Client: My nanobody covers a patch of helix, strand and loop on a WYL domain-containing protein from Acidobacteriota.

Target: MDNLIRTAIQEKRLIRFRYDDKLRIAEPHDYGIQNGRLRLLAYQVHGASTGKLPGWRWIEVPRISDLEILAETFEGSRGNESNKHHVWDEVFARVS

Starting nanobody: EVQLVESGGGLVQAGGSLRLSCVASGIDFSNGRLAWYRQPPGNERDWVATISDEKIYYADSVKGRFTVSRDNAKNTLYLQMNSLEPEDTATYYCWDLNNFIWGQGTLVTVSS

Computed backbone of the complex, before any changes:
Amino acid sequence: MDNLIRTAIQEKRLIRFRYDDKLRIAEPHDYGIQNGRLRLLAYQVHGASTGKLPGWRWIEVPRISDLEILAETFEGSRGNESNKHHVWDEVFARVS
Amino acid sequence: EVQLVESGGGLVQAGGSLRLSCVASGIDFSNGRLAWYRQPPGNERDWVATISDEKIYYADSVKGRFTVSRDNAKNTLYLQMNSLEPEDTATYYCWDLNNFIWGQGTLVTVSS
Repeated sequence: MDNLIRTAIQEKRLIRFRYDDKLRIAEPHDYGIQNGRLRLLAYQVHGASTGKLPGWRWIEVPRISDLEILAETFEGSRGNESNKHHVWDEVFARVS
Repeated sequence: EVQLVESGGGLVQAGGSLRLSCVASGIDFSNGRLAWYRQPPGNERDWVATISDEKIYYADSVKGRFTVSRDNAKNTLYLQMNSLEPEDTATYYCWDLNNFIWGQGTLVTVSS
């Protein structure tokens, strides 16, 4: 799982995964320790959601299952001015 | 192969203390990133604490009462739990952030 998330970020590829029994497709942006927990900041573009779609999602990495890297790519960072990119304790990978 | 084995759980009265151990095998413990989680009866697993690169992070609910330490020579992570309260009753799990491996858990019951 760790290597898949890092690879998807580095190659700017979409991921498909199950989270809270919902299938989601998202851009992986930031990965590391946030608020003491292993987290992924992703921009969800398709799939089931209880929130705004498309939109940013804080993902608890231990709760991810069935992670798959898709062939589809995305352009990269959506900008660094959001607070979401500046509240990390440790950054393991971040899209450029 | 990575394995994590928790121990040290049991029954303790409120205000008491316990020390949990997580013995790891198959990892380089000096570079390990590990966490404690707990699952109260009938609830989801909650984060308790994380150790990463000599930094230690605590959930607000345990800060000041729980202390994480490790002994690299014994490949063991410890959770010292003081001033225990009934809401601390849970199965406690050790988790390896690098390999995504859970231990089997150890039950802690805090009675009033």

Consultant: That patch includes hydrophobic L38, V61, P62 and F92, and acidic D89 and E90. Every structure and binding verdict here comes from computation, not measurement. Numbering is sequential along each chain, not by an antibody scheme.

Client: Changes are always in the binder, made on the best design so far, the parent; their contacts are target residues. Take R to A at position 33, D to Y at 53 and K to T at 55. R33 rests on F92, D53 lies near like-charged E90, and K55 grazes D89 and E90. Does this favour binding?

Consultant: It strongly disfavours predicted binding, leaving no reliable pose. Losing the contact with F92 may contribute.

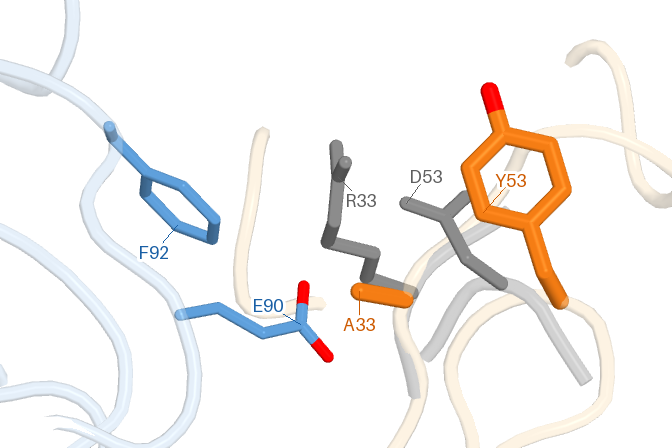
R to A at 33 and D to Y at 53 on the parent's pose near target E90 and F92, with old side chains gray, new ones orange and target residues blue. The close-ups each come from a single predicted structure, whose polar contacts are dashed; the description keeps to bonds found in a majority of the models.

Client: Try T to V at position 50, S to K at 52 and F to Y at 100. T50 hydrogen-bonds to G36's backbone and S52 to E90; F100, in CDR3, touches M1, D2, L38 and V61. Is affinity intact?

Consultant: No, predicted affinity plummets, and the placement is uncertain. Removing two hydrogen-bonding hydroxyls is a plausible cause.

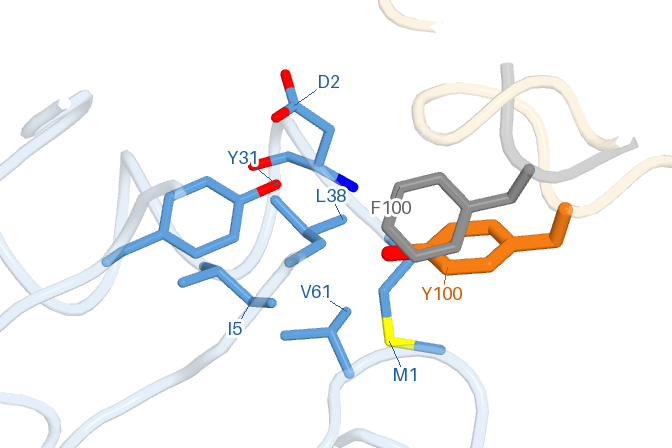
F to Y at 100 on the parent's pose, near target M1, L38 and V61.

Client: What's the outcome of W to V at position 95, L to K at 97 and F to K at 100? All three touch L38, and W95 also meets P62.

Consultant: A large predicted reduction, without a dependable pose. Two lysines and a smaller residue probably suit this hydrophobic patch poorly.

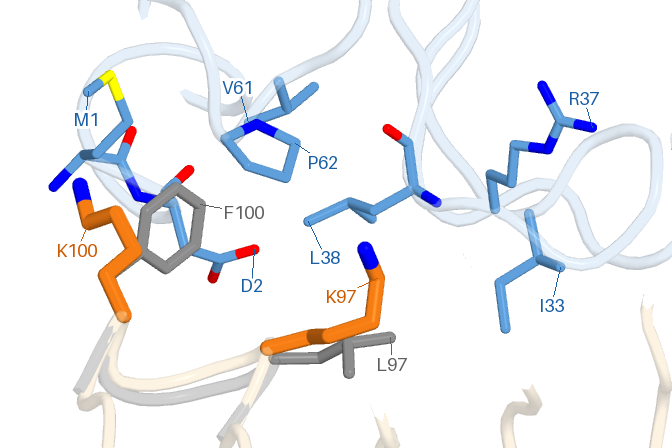
L to K at 97 and F to K at 100 on the parent's pose, near target L38, V61 and P62.

Client: Does G to H at position 32, with F to A at 100, favour binding? G32 has no steady contact; F100 covers L38 and V61.

Consultant: The pair heavily disfavours modelled binding. No credible complex emerges to show why.

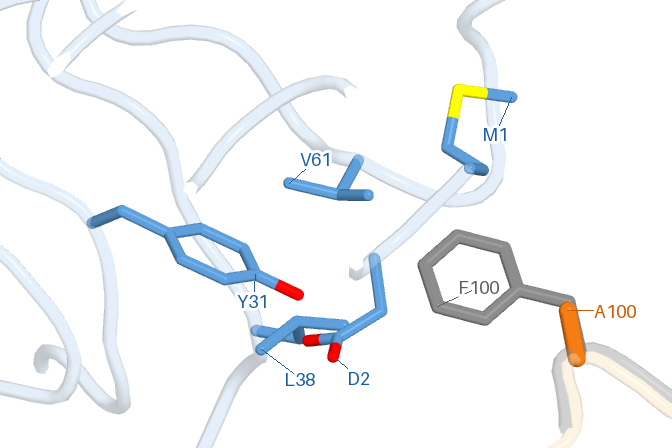
F to A at 100 on the parent's pose, near target M1, L38 and V61.

Client: Consider T to I at position 50, D to S at 53 and K to A at 55. These CDR2 residues bond to G36, neighbour E90 and brush D89, respectively. Does affinity survive?

Consultant: No, computed affinity drops steeply and the pose is unresolved. Isoleucine, like valine, lacks threonine's hydroxyl, which may matter at G36.

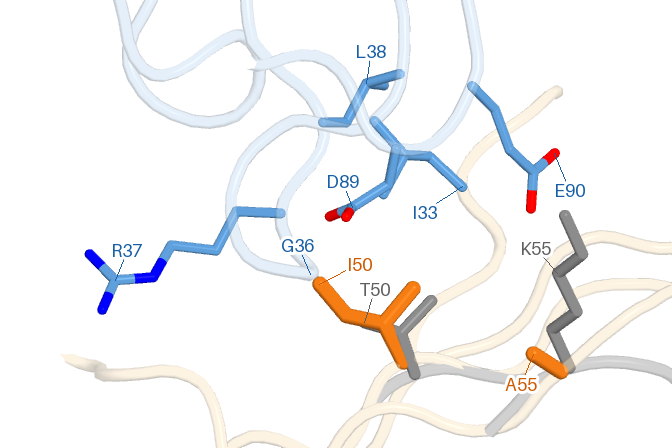
T to I at 50 and K to A at 55 on the parent's pose, near target G36, D89 and E90.

Client: What comes of D to S at position 53 and Y to F at 57? D53 sits near E90; Y57 hydrogen-bonds to E90 and lies against I33, G36 and D89.

Consultant: No meaningful predicted shift, so the parent stays. S53 makes no steady contact, and F57 keeps only G36 and D89. Binder W47 loses its hydrogen bond to G36, but R33 gains a salt bridge to E90, perhaps compensating.

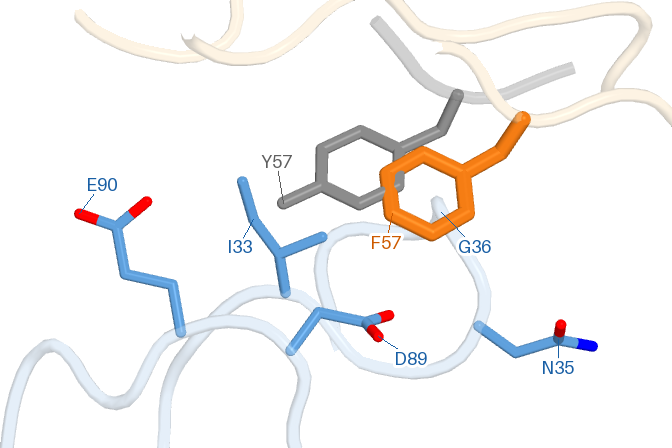
Y to F at 57, near target I33, G36, D89 and E90.

Client: Does N to D at position 98, with F to M at 100, help or hurt? N98 skims D2, and F100 touches it too.

Consultant: It hurts predicted binding badly, with no trustworthy pose. Another acid beside target D2 might be repelled.

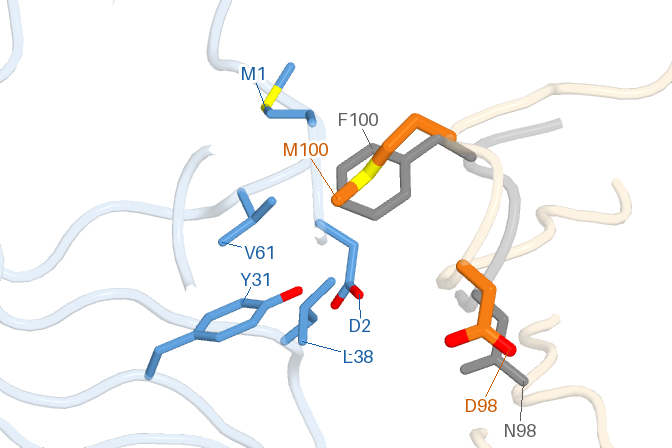
N to D at 98 and F to M at 100, near target D2, L38 and V61.

Client: Take R to E at position 33, S to P at 52 and F to A at 100, which contact F92, E90 and the L38 patch. Is affinity preserved?

Consultant: No, expected affinity collapses, and no pose is convincing. Glutamate could repel E90, and proline cannot donate serine's hydrogen bond.

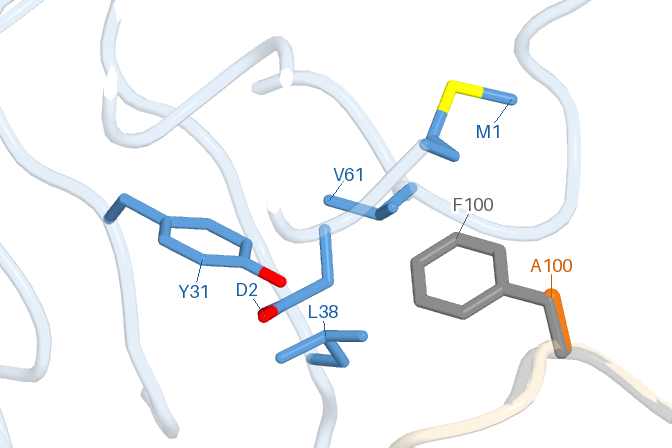
F to A at 100 on the parent's pose, near target M1, L38 and V61.

Client: What's the result of G to A at position 32, I to L at 56 and F to V at 100? Only F100 has steady contacts, including M1 and V61.

Consultant: A large predicted reduction. The placement is doubtful, so contacts offer no explanation.

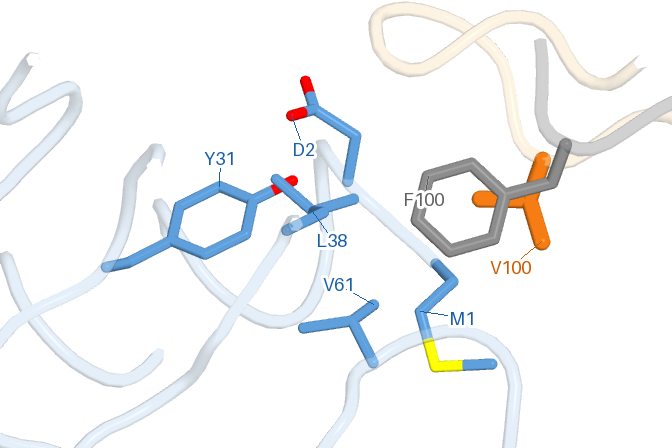
F to V at 100, near target M1, L38 and V61.

Client: Does D to R at position 53, with Y to F at 57, favour binding or disfavour it? Both old residues adjoin E90, Y57 through a hydrogen bond.

Consultant: Neither, the prediction suggests; the parent stays. R53 only brushes E90, while F57 again keeps G36 and D89. R33 again bridges to E90, possibly offsetting the missing hydroxyl.

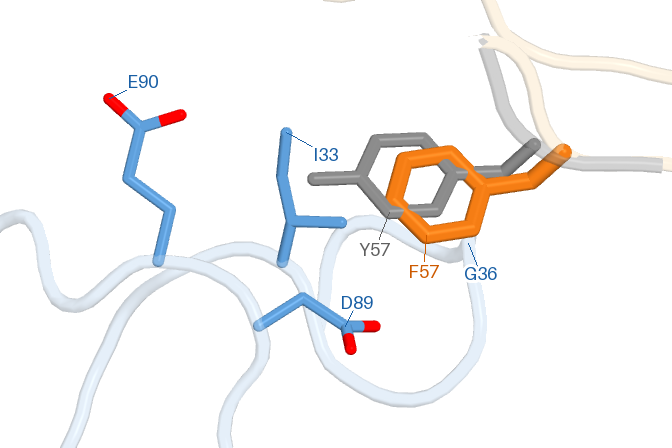
Y to F at 57, near target G36, D89 and E90.

Client: Does affinity withstand D to G at position 53, near E90, and F to K at 100, against L38 and V61?

Consultant: No, modelled affinity falls sharply, with no settled pose. A charge may be unwelcome against those hydrophobic residues.

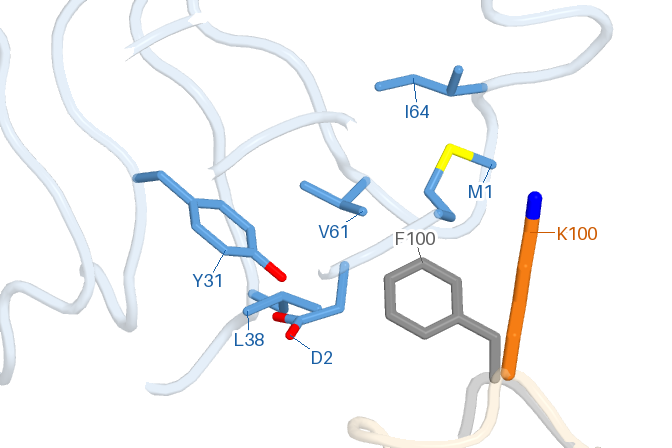
F to K at 100 on the parent's pose, near target L38 and V61.

Client: What follows from R to S at position 33, W to M at 95 and F to W at 100? R33 touches F92; the aromatics share L38.

Consultant: A large computed reduction, and no reliable pose. Both candidates replacing W95 fare badly, so its broad ring may matter, though neither isolates it.

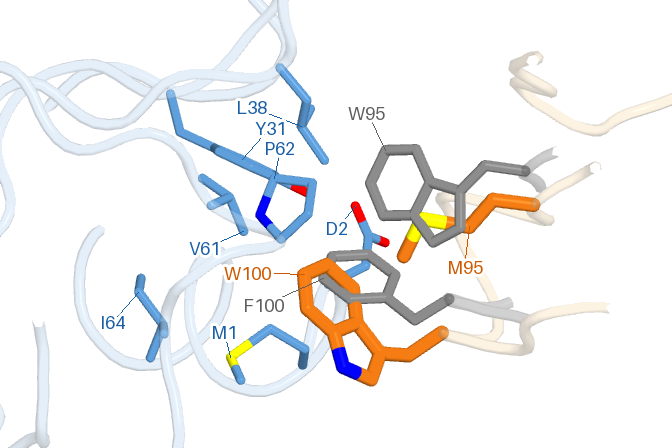
W to M at 95 and F to W at 100, near target L38, V61 and P62.

Client: Does K to T at position 55, with F to A at 100, favour binding? K55 grazes D89 and E90; F100 spans M1, D2, L38 and V61.

Consultant: It favours predicted binding, and this candidate becomes the parent. T55 grazes E90 and A100 touches only M1. Binder Y37 now packs against and hydrogen-bonds to E60, and T50 reaches L38. W47's bond to G36 disappears, as does D53's proximity to E90. The smaller residues may let the binder reseat, but both changes also appear in poorly scoring combinations, so context seems decisive.

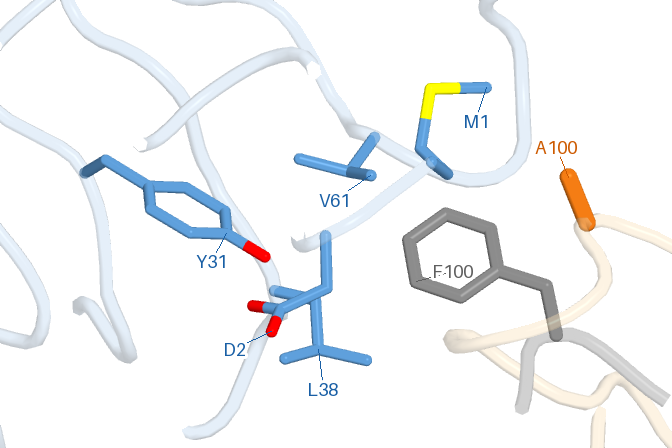
F to A at 100, near target M1, L38 and V61.

Client: On that parent, try G to H at position 32, which lacks steady contacts, and S to A at 52, which bonds to E90. Does affinity hold?

Consultant: No, predicted affinity drops. H32 makes no steady contact and A52 merely skims I33. Binder R33 bridges to E90 and L97 packs against L38, but D53 nears E90 again and Y57 loses its bond there. Losing both hydrogen bonds to E90 probably outweighs the gains.

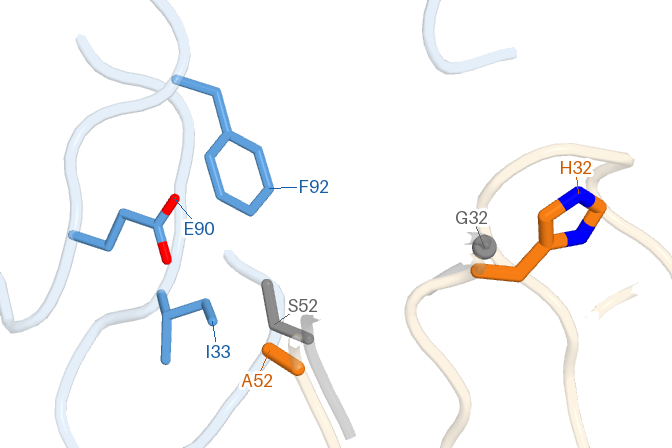
G to H at 32 and S to A at 52, near target I33, E90 and F92.

Client: What's the outcome of G to H at position 32, L to D at 34 and D to Y at 53? None steadily touches the target.

Consultant: A predicted improvement, giving a new parent. The replacements make no steady contact either. Binder R33 gains the E90 salt bridge and L97 packs against L38, while Y37 stops packing against E60. The effect seems indirect, perhaps through loop shape, and no single change can take credit.

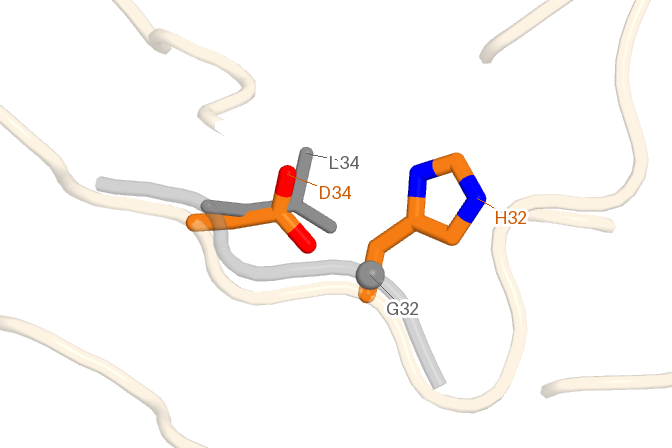
G to H at 32 and L to D at 34, with no target residue close enough to draw.

Client: Does R to E at position 33, with S to G at 52 and A to Y at 100, favour binding? R33 bridges to E90, rests on F92 and lies near like-charged R6; S52 bonds to E90; A100 touches M1.

Consultant: It strongly disfavours predicted binding, leaving the pose uncertain. E90 would lose two partners and face another acid, likely outweighing any attraction to R6.

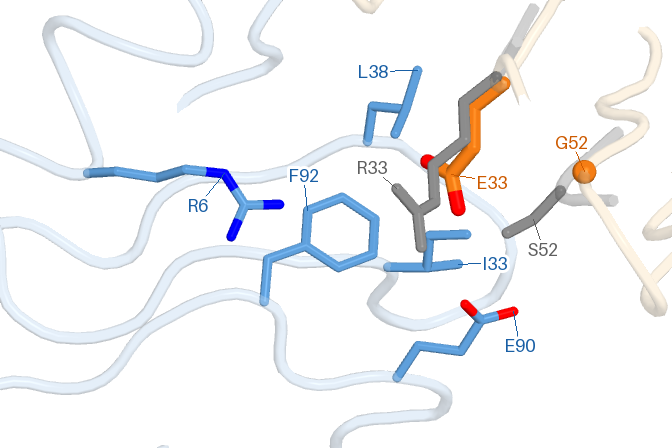
R to E at 33 and S to G at 52 on the parent's pose, near target R6, E90 and F92.

Client: Which design is best overall?

Consultant: The one carrying H32, D34, Y53, T55 and A100, predicted to bind far better than the start, with a confidently modelled interface.

Final nanobody: EVQLVESGGGLVQAGGSLRLSCVASGIDFSNHRDAWYRQPPGNERDWVATISYETIYYADSVKGRFTVSRDNAKNTLYLQMNSLEPEDTATYYCWDLNNAIWGQGTLVTVSS

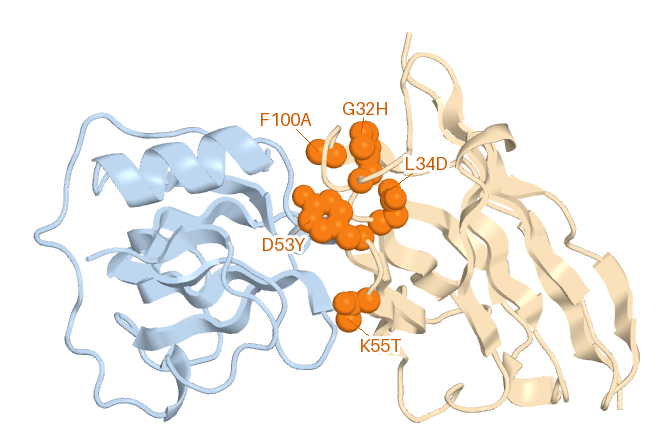
The final complex, target pale blue and binder pale orange, with changed side chains as orange spheres.

Client: What does this target want from a binder?

Consultant: The predictions favour hydrogen-bond donors around target E90: binder R33, which also covers F92, a small hydroxyl at 52, and aromatic Y57, whose hydroxyl seems dispensable in some combinations. They favour T50's hydrogen bond to G36, and hydrophobic W95 and L97 over the patch of L38, V61 and P62. Alanine suffices at 100 in the final context. Binder framework residues complete the interface: W47 on G36 and R37, Y37 and W102 on P62, and E44 pairing with R63.

They argue against acid at 33, losing the hydroxyl at 50 or 52, replacing W95, and lysine on the hydrophobic patch. Every candidate combines changes, so each preference remains an inference.